Client: What is the starting design, and how does it sit on its target?

Consultant: It is a 74-residue minibinder against bacterial ribosomal RNA large subunit methyltransferase E.

Client: The target sequence I have is: MCSQPPVRRSGAIPRGSPYHGAFGGVRKADRHSGAGSCGDRAGSLLQFCRQRIAVKKVRDHYFHRAKREGYAARSAYKLEEVDQKHRLLHKGMRVLDLGCYPGSWLQYVAKHIGSEGRALGVDLQPVDIGFPKHIRTLQGDVFALTPEQLPPEPFDLILSDMAPRTSGIRSLDADRSYALNQQVLVLSEQHLQLEGNLLVKAFQGAPFEQLRQDFRKVFKKVCICKPRSSRSESVEIFLLGQSKRR

And the starting binder is: MARRRRLFTDEELDAAYEEFRRRGLSPRQARQGKKLLRVRNEHAFRNGIRVTEELRRRNIRNVIDFVSRVAPDR

Structure prediction before any mutation:
Amino acid sequence: MCSQPPVRRSGAIPRGSPYHGAFGGVRKADRHSGAGSCGDRAGSLLQFCRQRIAVKKVRDHYFHRAKREGYAARSAYKLEEVDQKHRLLHKGMRVLDLGCYPGSWLQYVAKHIGSEGRALGVDLQPVDIGFPKHIRTLQGDVFALTPEQLPPEPFDLILSDMAPRTSGIRSLDADRSYALNQQVLVLSEQHLQLEGNLLVKAFQGAPFEQLRQDFRKVFKKVCICKPRSSRSESVEIFLLGQSKRR
Amino acid sequence: MARRRRLFTDEELDAAYEEFRRRGLSPRQARQGKKLLRVRNEHAFRNGIRVTEELRRRNIRNVIDFVSRVAPDR
């Protein structure tokens, strides 16, 4: 998905060049925007058309709210909605945010974990937001992360708002989304605390049901979330795995 | 600009498919595993990711671990 207009923001593409050992040395102080994703519209097109006017009004509201509240992108409100319903964030938590550019989810996380918490954001693109010391960013590739790049303590929560650069071909975009989320599951097996939670962006399409079944093998409970701040014509959907079994 | 190496050759992808099958994966699951590795090829190429033997092993191990632990057939 495309550029973000944050209050202190820039727009950018979620994918960039490879970086090694970039943690701690790649952060920029400047402010900028973020992105969402577009996706496969495998669902009922007629249903999406009927809701088009209402979706535009909701989107305009969240753009204005993000500007007023200092979020890099309105996607922060997607996380807020899921968090309020499922109580994902608590003070003192350790959080990993995959696909963190432009930083709006990290901004939300920082407000809710307090100074005793820790968060690490990872993205191919640099995040140009000044965060307090307990919130860090790493310019890196999720498929190339090494144990040395991650803190030794497991995370209580892993978040992923990653989307592939869209090709416009639904089956290819769904396959790309599944591969990203398959890697997020592998990272969760390695780095998510027992009883920890995982939230990922996914796209409706053929491999989505496979992703749901993969989640059921890892988590005690699996929920599908469609935030109201998401465009209703979007095939974007979120998958929440609660309480990691192993 | 130096020629970029693919993360996996086509021969290596075929070998991975056969290894998945040898481990007891269904033809569908083995094709899925091979597809995942092919998408990782595309990802690495498009993003200019430097190919190392450690990166290749990590990607293969992650797909095998996924199939064996996250999505087993057994």
């Amino acid at each position: 998905m495309c550029s973000q207009p944050p209050v202190r923001r820039s727009g950018a593409i979620p994918r960039g060049s490879p970086y090694h050992g970039a943690f701690g040395g790649v952060r920029k102080a400047d402010r900028h925007s973020g992105a969402g994703s577009c996706g496969d519209r495998a669902g009922s097109l007629l249903q999406f058309c009927r809701q088009r006017i209402a979706v535009k009004k909701v989107r305009d509201h969240y753009f204005h709210r993000a500007k007023r509240e200092g979020y890099a992108a309105r996607s922060a409100y997607k996380l807020e909605e899921v968090d309020q319903k499922h109580r994902l964030l608590h003070k003192g938590m350790r959080v990993l945010d995959l696909g963190c550019y432009p930083g709006s989810w990290l901004q939300y996380v920082a407000k809710h974990i307090g100074s005793e918490g820790r968060a690490l954001g990872v993205d191919l693109q640099p995040v140009d937001i000044g965060f307090p010391k307990h919130i860090r960013t790493l310019q890196g590739d999720v498929f190339a992360l090494t144990p040395e790049q991650l803190p030794p303590e497991p995370f209580d929560l892993i978040l992923s708002d990653m989307a592939p650069r869209t090709s416009g071909i639904r089956s290819l975009d769904a396959d790309r989304s599944y591969a990203l989320n398959q890697q997020v599951l592998v990272l969760s097996e390695q780095h998510l605390q027992l009883e920890g939670n995982l939230l990922v962006k996914a796209f409706q399409g053929a491999p989505f049901e496979q992703l749901r079944q993969d989640f059921r093998k890892v988590f005690k409970k699996v929920c599908i979330c469609k935030p109201r701040s998401s465009r209703s014509e979007s095939v974007e959907i979120f998958l929440l795995g609660q309480s990691k079994r192993r | 600009m130096a020629r970029r190496r693919r993360l996996f050759t086509d021969e290596e992808l075929d070998a991975a498919y056969e290894e998945f099958r040898r481990r007891g994966l269904s033809p569908r699951q083995a094709r899925q595993g091979k597809k995942l590795l092919r998408v990782r090829n595309e990802h690495a190429f498009r993003n200019g990711i430097r190919v190392t033997e450690e990166l290749r092993r990590r990607n293969i191990r992650n797909v095998i671990d996924f199939v064996s632990r996250v999505a087993p057939d057994r």

Consultant: The binder's second helix lies along target residues D175 to Q183 and reaches loop residues L124, D141 and F143. Its third helix covers the target's A144, T146, Q182, L185 and V186, ending near D214. All structures and outcomes here are computed predictions, not measurements.

Client: Call the best design so far the template. Before I order N47W, is it predicted to hurt binding?

Consultant: Yes, badly. The binder's N47, at the end of helix 2, rests against the target's L124. With tryptophan there is no reliable pose, perhaps because the large ring does not fit.

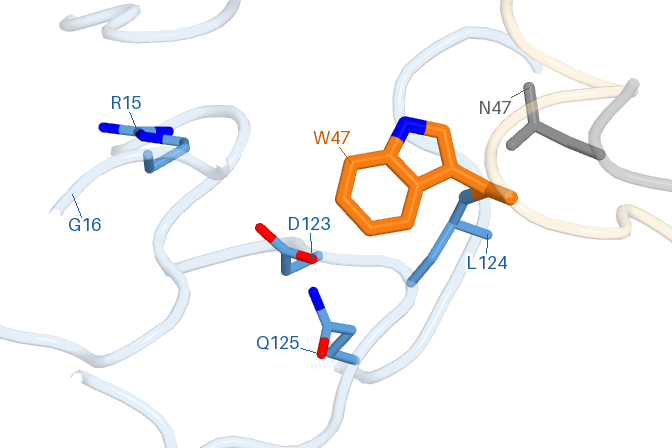
N47W near target L124, with the old side chain gray, the new one orange and target residues blue. Dashes in these pictures mark polar contacts in a single prediction; the discussion ignores those that don't recur across predictions.

Client: Does L55M make a better binder in the predictions?

Consultant: No, a worse one. L55 in binder helix 3 packs against the target's A144, and the methionine variant has no dependable placement. Both are hydrophobic, so leucine's branched shape may matter.

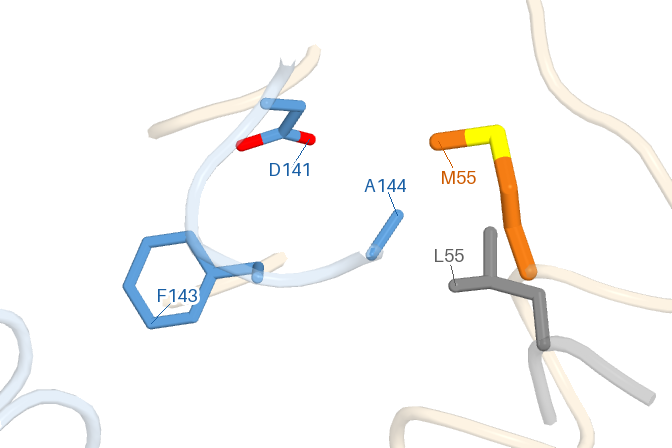
L55M beside target D141, F143 and A144.

Client: Is the G48K candidate expected to bind more tightly than the template?

Consultant: No, about as tightly. Neither glycine nor lysine in this binder loop holds a steady target contact. The backbone of binder V70 and A71 gains hydrogen bonds to target K217, while binder R58 leaves target T146. We keep the glycine.

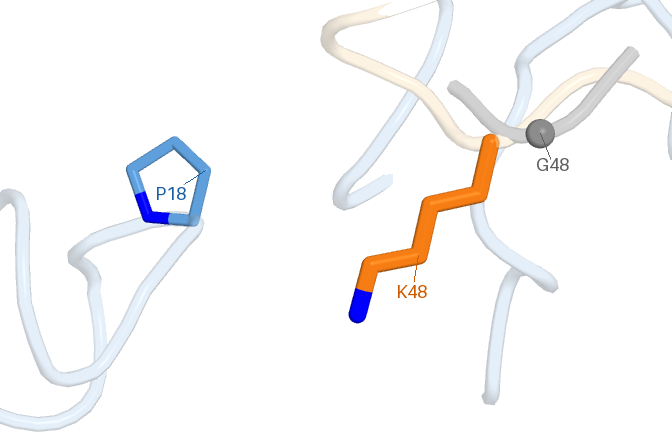
G48K with target P18.

Client: Would A71D be expected to raise or lower binding?

Consultant: Lower it, most likely. A71, just past binder helix 3, only grazes the target's D214 and K217. Aspartate leaves the pose uncertain, possibly because it brings a negative charge close to D214.

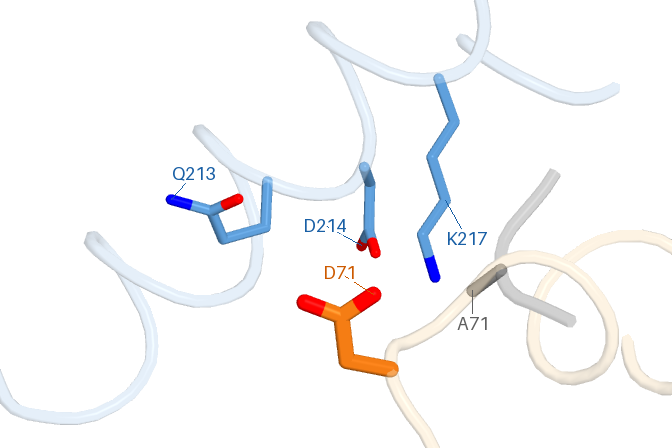
A71D laid onto the template's pose, near target D214 and K217.

Client: Is L36H/F66L a stronger or weaker binder in the models?

Consultant: Weaker. In helix 2, the binder's L36 packs on target Y178, A179 and Q182; histidine adds a hydrogen bond to Q182 but loses Y178. In helix 3, F66 covers target Q182, L185 and V186; leucine trades L185 for Q183. The binder shifts, and its L55, R58 and N62 lose their contacts. Hydrophobic coverage seems to suffer, but neither mutation can be blamed individually.

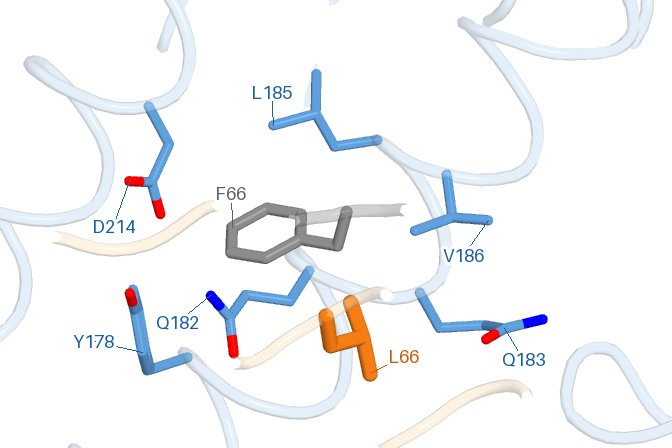
F66L among target Q182, Q183, L185 and V186.

Client: Before R40M/N47V goes on the order sheet, does it hurt predicted binding?

Consultant: Yes, severely. R40 in binder helix 2 lies against target F143 and hydrogen-bonds to Q183, while N47 meets L124. Both replacements remove polar groups, and no convincing complex emerges. Either could be responsible.

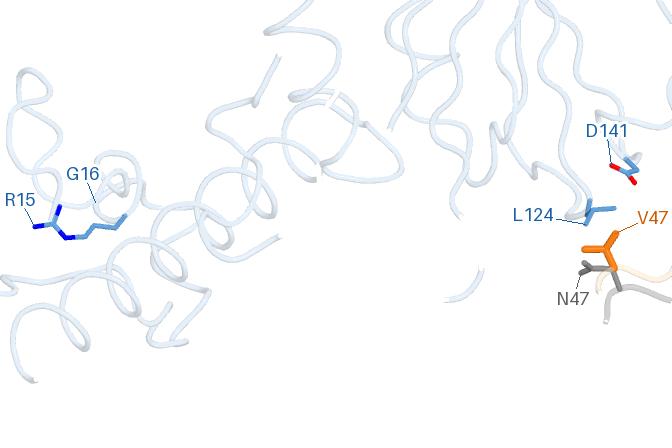
N47V near target L124 and D141.

Client: Does R40K alone give a better predicted binder?

Consultant: No, a far worse one, with no trustworthy pose. Lysine keeps the charge, so charge alone appears insufficient. Arginine's longer reach and flat guanidinium group probably let it lie on the target's F143 while bonding to Q183.

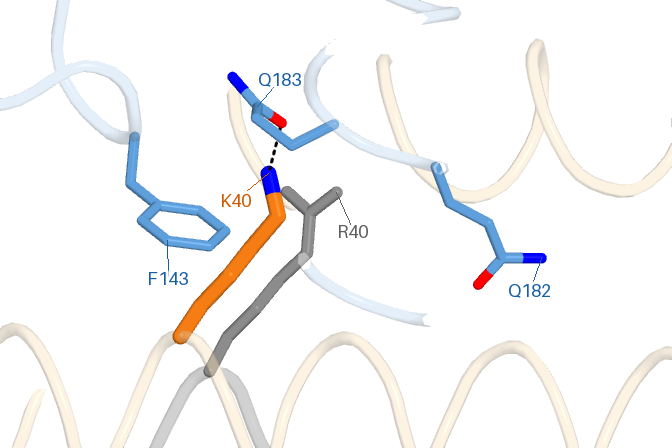
R40K with target F143, Q182 and Q183.

Client: Is R40S/F66W modelled to bind more tightly than the template?

Consultant: No, much less tightly, and its position is unresolved. Serine is presumably too short for arginine's contacts, and tryptophan may crowd the target's Q182, L185 and V186. Since even lysine fares badly at binder position 40, this says little about tryptophan itself.

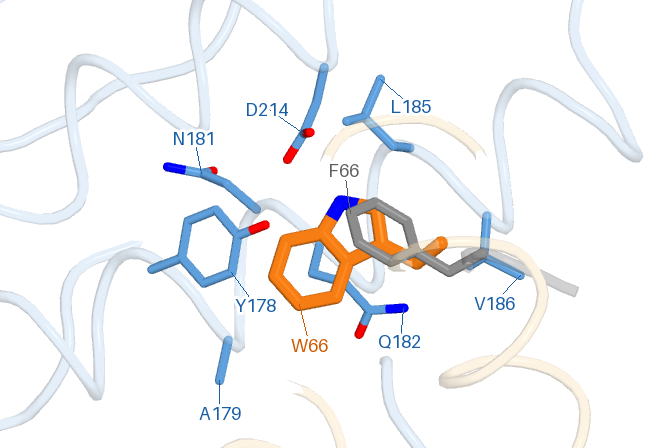
F66W laid onto the template's pose, near target Q182, L185 and V186.

Client: Should we expect K35R to raise or lower binding?

Consultant: Neither; it likely stays about the same. K35 in binder helix 2 forms a salt bridge with target D175, whereas arginine finds no lasting partner. That suggests the bridge contributes little. The template is unchanged.

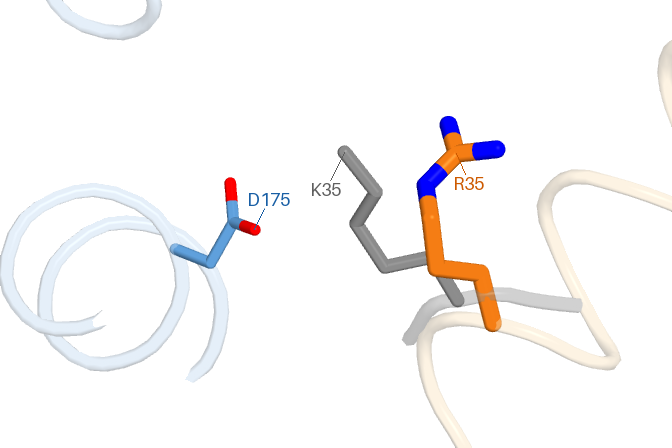
K35R beside target D175.

Client: Is A71S predicted to be stronger or weaker than the template?

Consultant: Weaker. Where alanine brushes the target's D214 and K217, serine hydrogen-bonds to Q210, and binder F66 picks up target Y178. Those gains don't explain the decline, but they show that an added hydrogen bond is no guarantee.

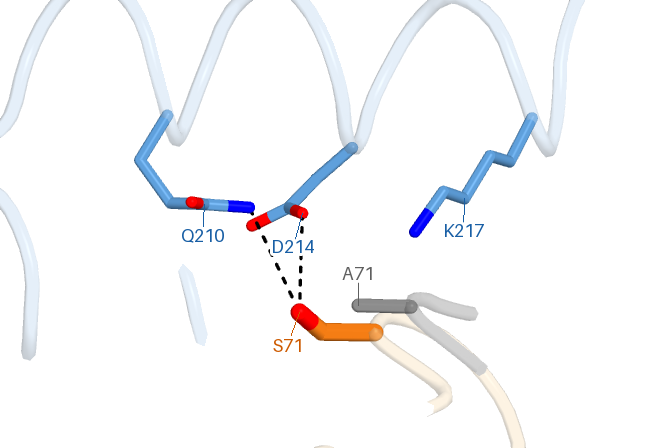
A71S with target Q210, D214 and K217.

Client: Before I order R23E, is binding expected to suffer?

Consultant: Yes. R23 in binder helix 1 has no stable contact with the target, yet glutamate makes the docking uncertain. The contacts offer no explanation; reversing the charge might affect the binder's own fold.

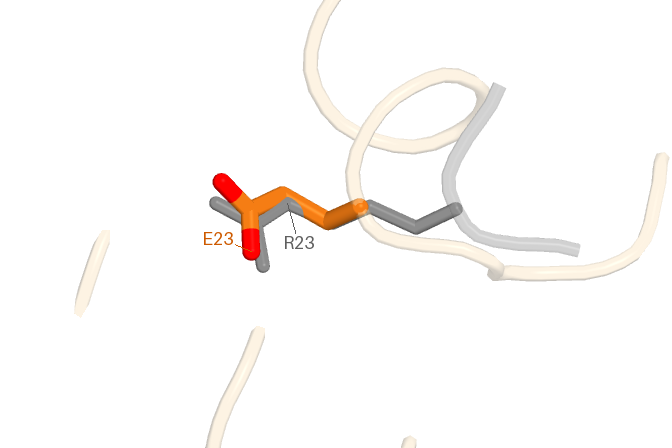
R23E laid onto the template's pose, with no target residue close enough to draw.

Client: Does E42Q/R46E improve the binder in the predictions?

Consultant: Yes, it does. Both sit in binder helix 2, facing target R176. Originally E42 forms a salt bridge with it, while R46 puts a like charge nearby. Now E46 makes the bridge, Q42 only skims R176, and binder V39 gains target D175. Removing the repulsion while keeping a bridge is a plausible reason, though the credit belongs to the pair. This becomes the template.

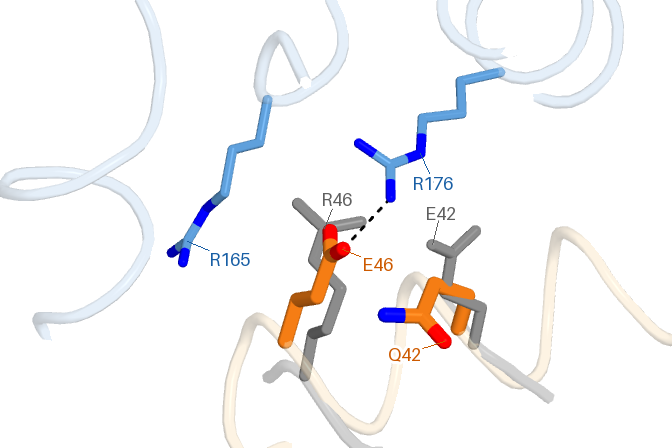
E42Q/R46E with target R165 and R176.

Client: On that template, is L36Y predicted to bind more tightly?

Consultant: Yes, much more tightly. Leucine packs on target A179 and Q182; tyrosine keeps Q182. Elsewhere, binder Q42 settles against target R176, and binder D65 and R74 hydrogen-bond to target Q190 and Y178. The K35 bridge to D175 goes, as does V39's contact with A179. The broad ring may seat the binder better, which the smaller, more polar histidine, seen only alongside F66L, might not do. We carry L36Y forward.

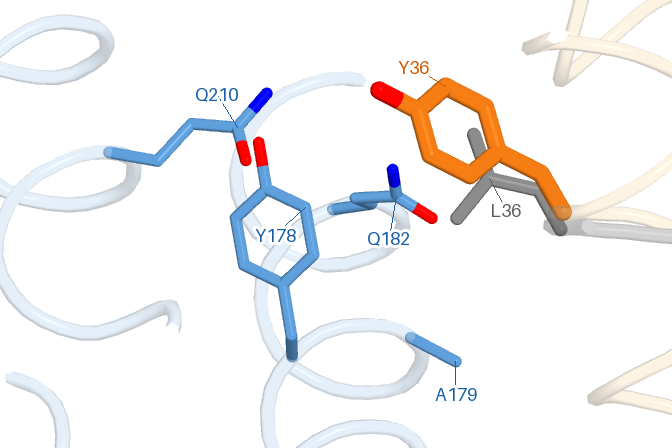
L36Y among target Y178, A179, Q182 and Q210.

Client: Would Q32F/N47V be expected to raise or lower binding?

Consultant: Lower it sharply, most likely. Q32 in binder helix 2 has no regular target partner, while N47 now touches target P18 and L124. The candidate has no credible pose. Every candidate replacing N47 does poorly, hinting that a small polar residue suits it, although valine never appears alone.

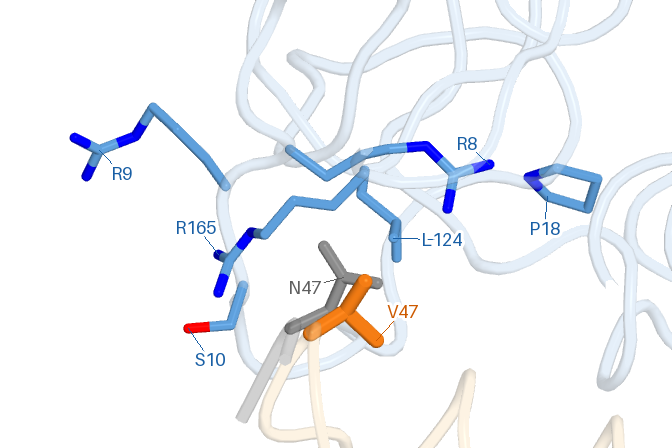
N47V near target P18, L124 and R165.

Client: Is A71Q a stronger or weaker predicted binder than the template?

Consultant: Stronger. Alanine hardly reaches the target, but glutamine hydrogen-bonds to its Y178 and D214. Binder V70 moves from target L185 onto D214 and V218, while V39 loses D175 and F66 loses D214. A long, neutral amide may span a gap that serine cannot, without aspartate's charge, though those two are on the earlier template. A71Q joins the template.

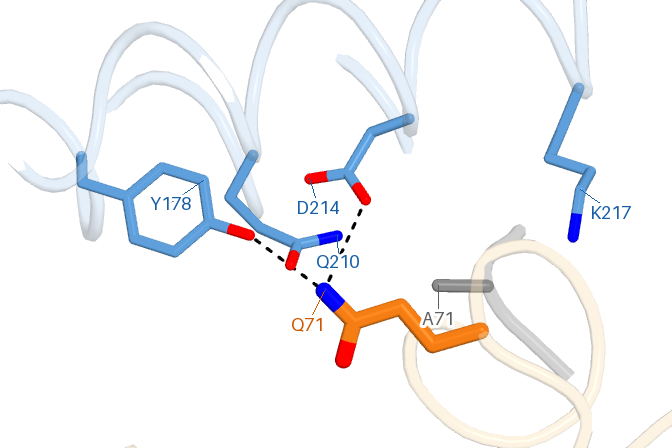
A71Q with target Y178, Q210, D214 and K217.

Client: Before I add E46I/R58P to the order, does it hurt binding in the models?

Consultant: Yes, greatly, and no clear pose remains. Isoleucine cannot form the binder's E46 salt bridge to target R176. Proline replaces R58, which packs on target A144 and T146, and may disrupt helix 3. Their effects cannot be separated.

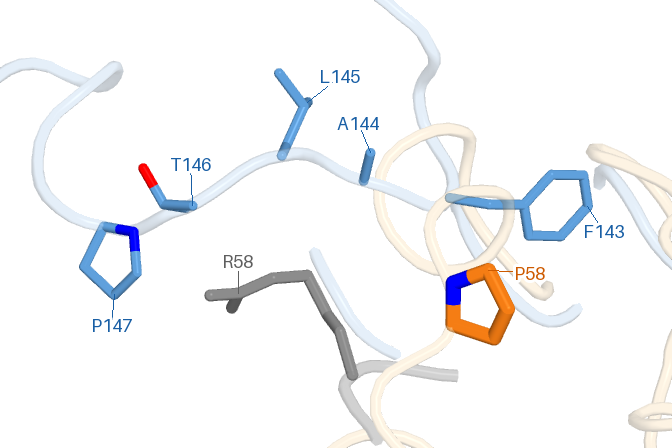
R58P laid onto the template's pose, near target A144 and T146.

Client: Does N59S make a better predicted binder?

Consultant: No, a worse one. N59 in binder helix 3 lightly touches target F143, and serine loses that touch. Binder R28, Q32 and K35 gain contacts with target Q210, Y178 and D175, but binder Y36, I49 and R58 lose Y178, D141 and A144. Asparagine may help position its neighbors.

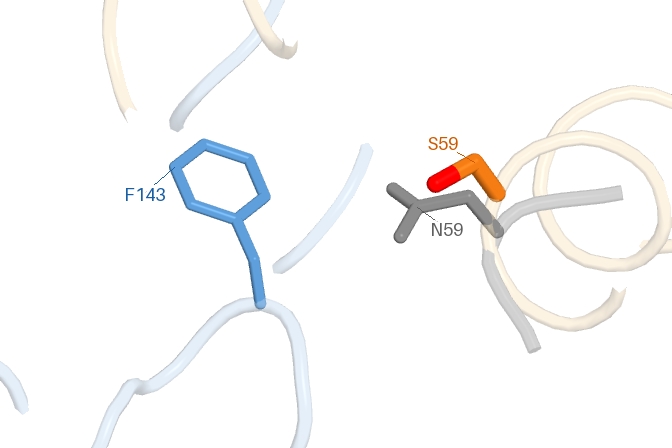
N59S beside target F143.

Client: Which design comes out best overall?

Consultant: The one carrying L36Y/E42Q/R46E/A71Q, predicted to bind far better than the start, with a confidently modelled interface.

Its sequence is: MARRRRLFTDEELDAAYEEFRRRGLSPRQARQGKKYLRVRNQHAFENGIRVTEELRRRNIRNVIDFVSRVQPDR

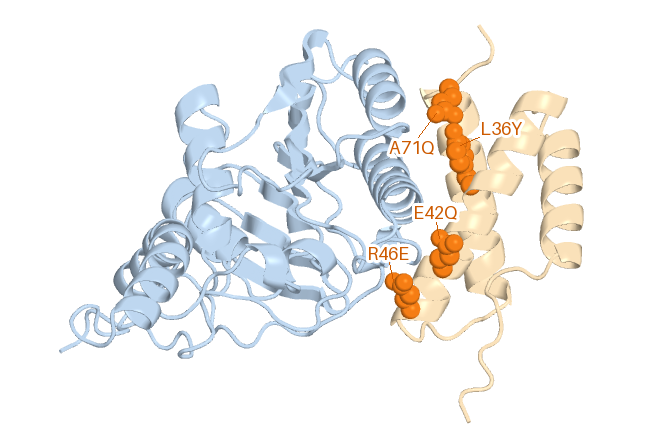
The final complex, with the target pale blue, the binder pale orange and side chains that differ from the start as orange spheres.

Client: So what does this target want from a binder?

Consultant: On binder helix 2, the predictions favor tyrosine at 36 against target Y178 and Q182, and arginine at 40 against F143. Target R176 is best met by glutamate at 46, with Q42 and V39 packing alongside. The target's loops take the binder's H43, hydrogen-bonded to D141, with N47 on L124 and I49 on D141.

On helix 3, they favor keeping L55 and R58 against target A144, N59 near F143, and N62 on V186. Hydrophobic F66 covers target L185 and V186, and V70 covers V218. Just beyond, glutamine at 71 links target Y178 and D214.

They argue against replacing R40, even with lysine, and against tryptophan at 47, methionine at 55, serine at 59, aspartate or serine at 71, and glutamate at 23. With less certainty, since these changes come in pairs, avoid a positive charge facing target R176, a different residue at 66, or proline within helix 3.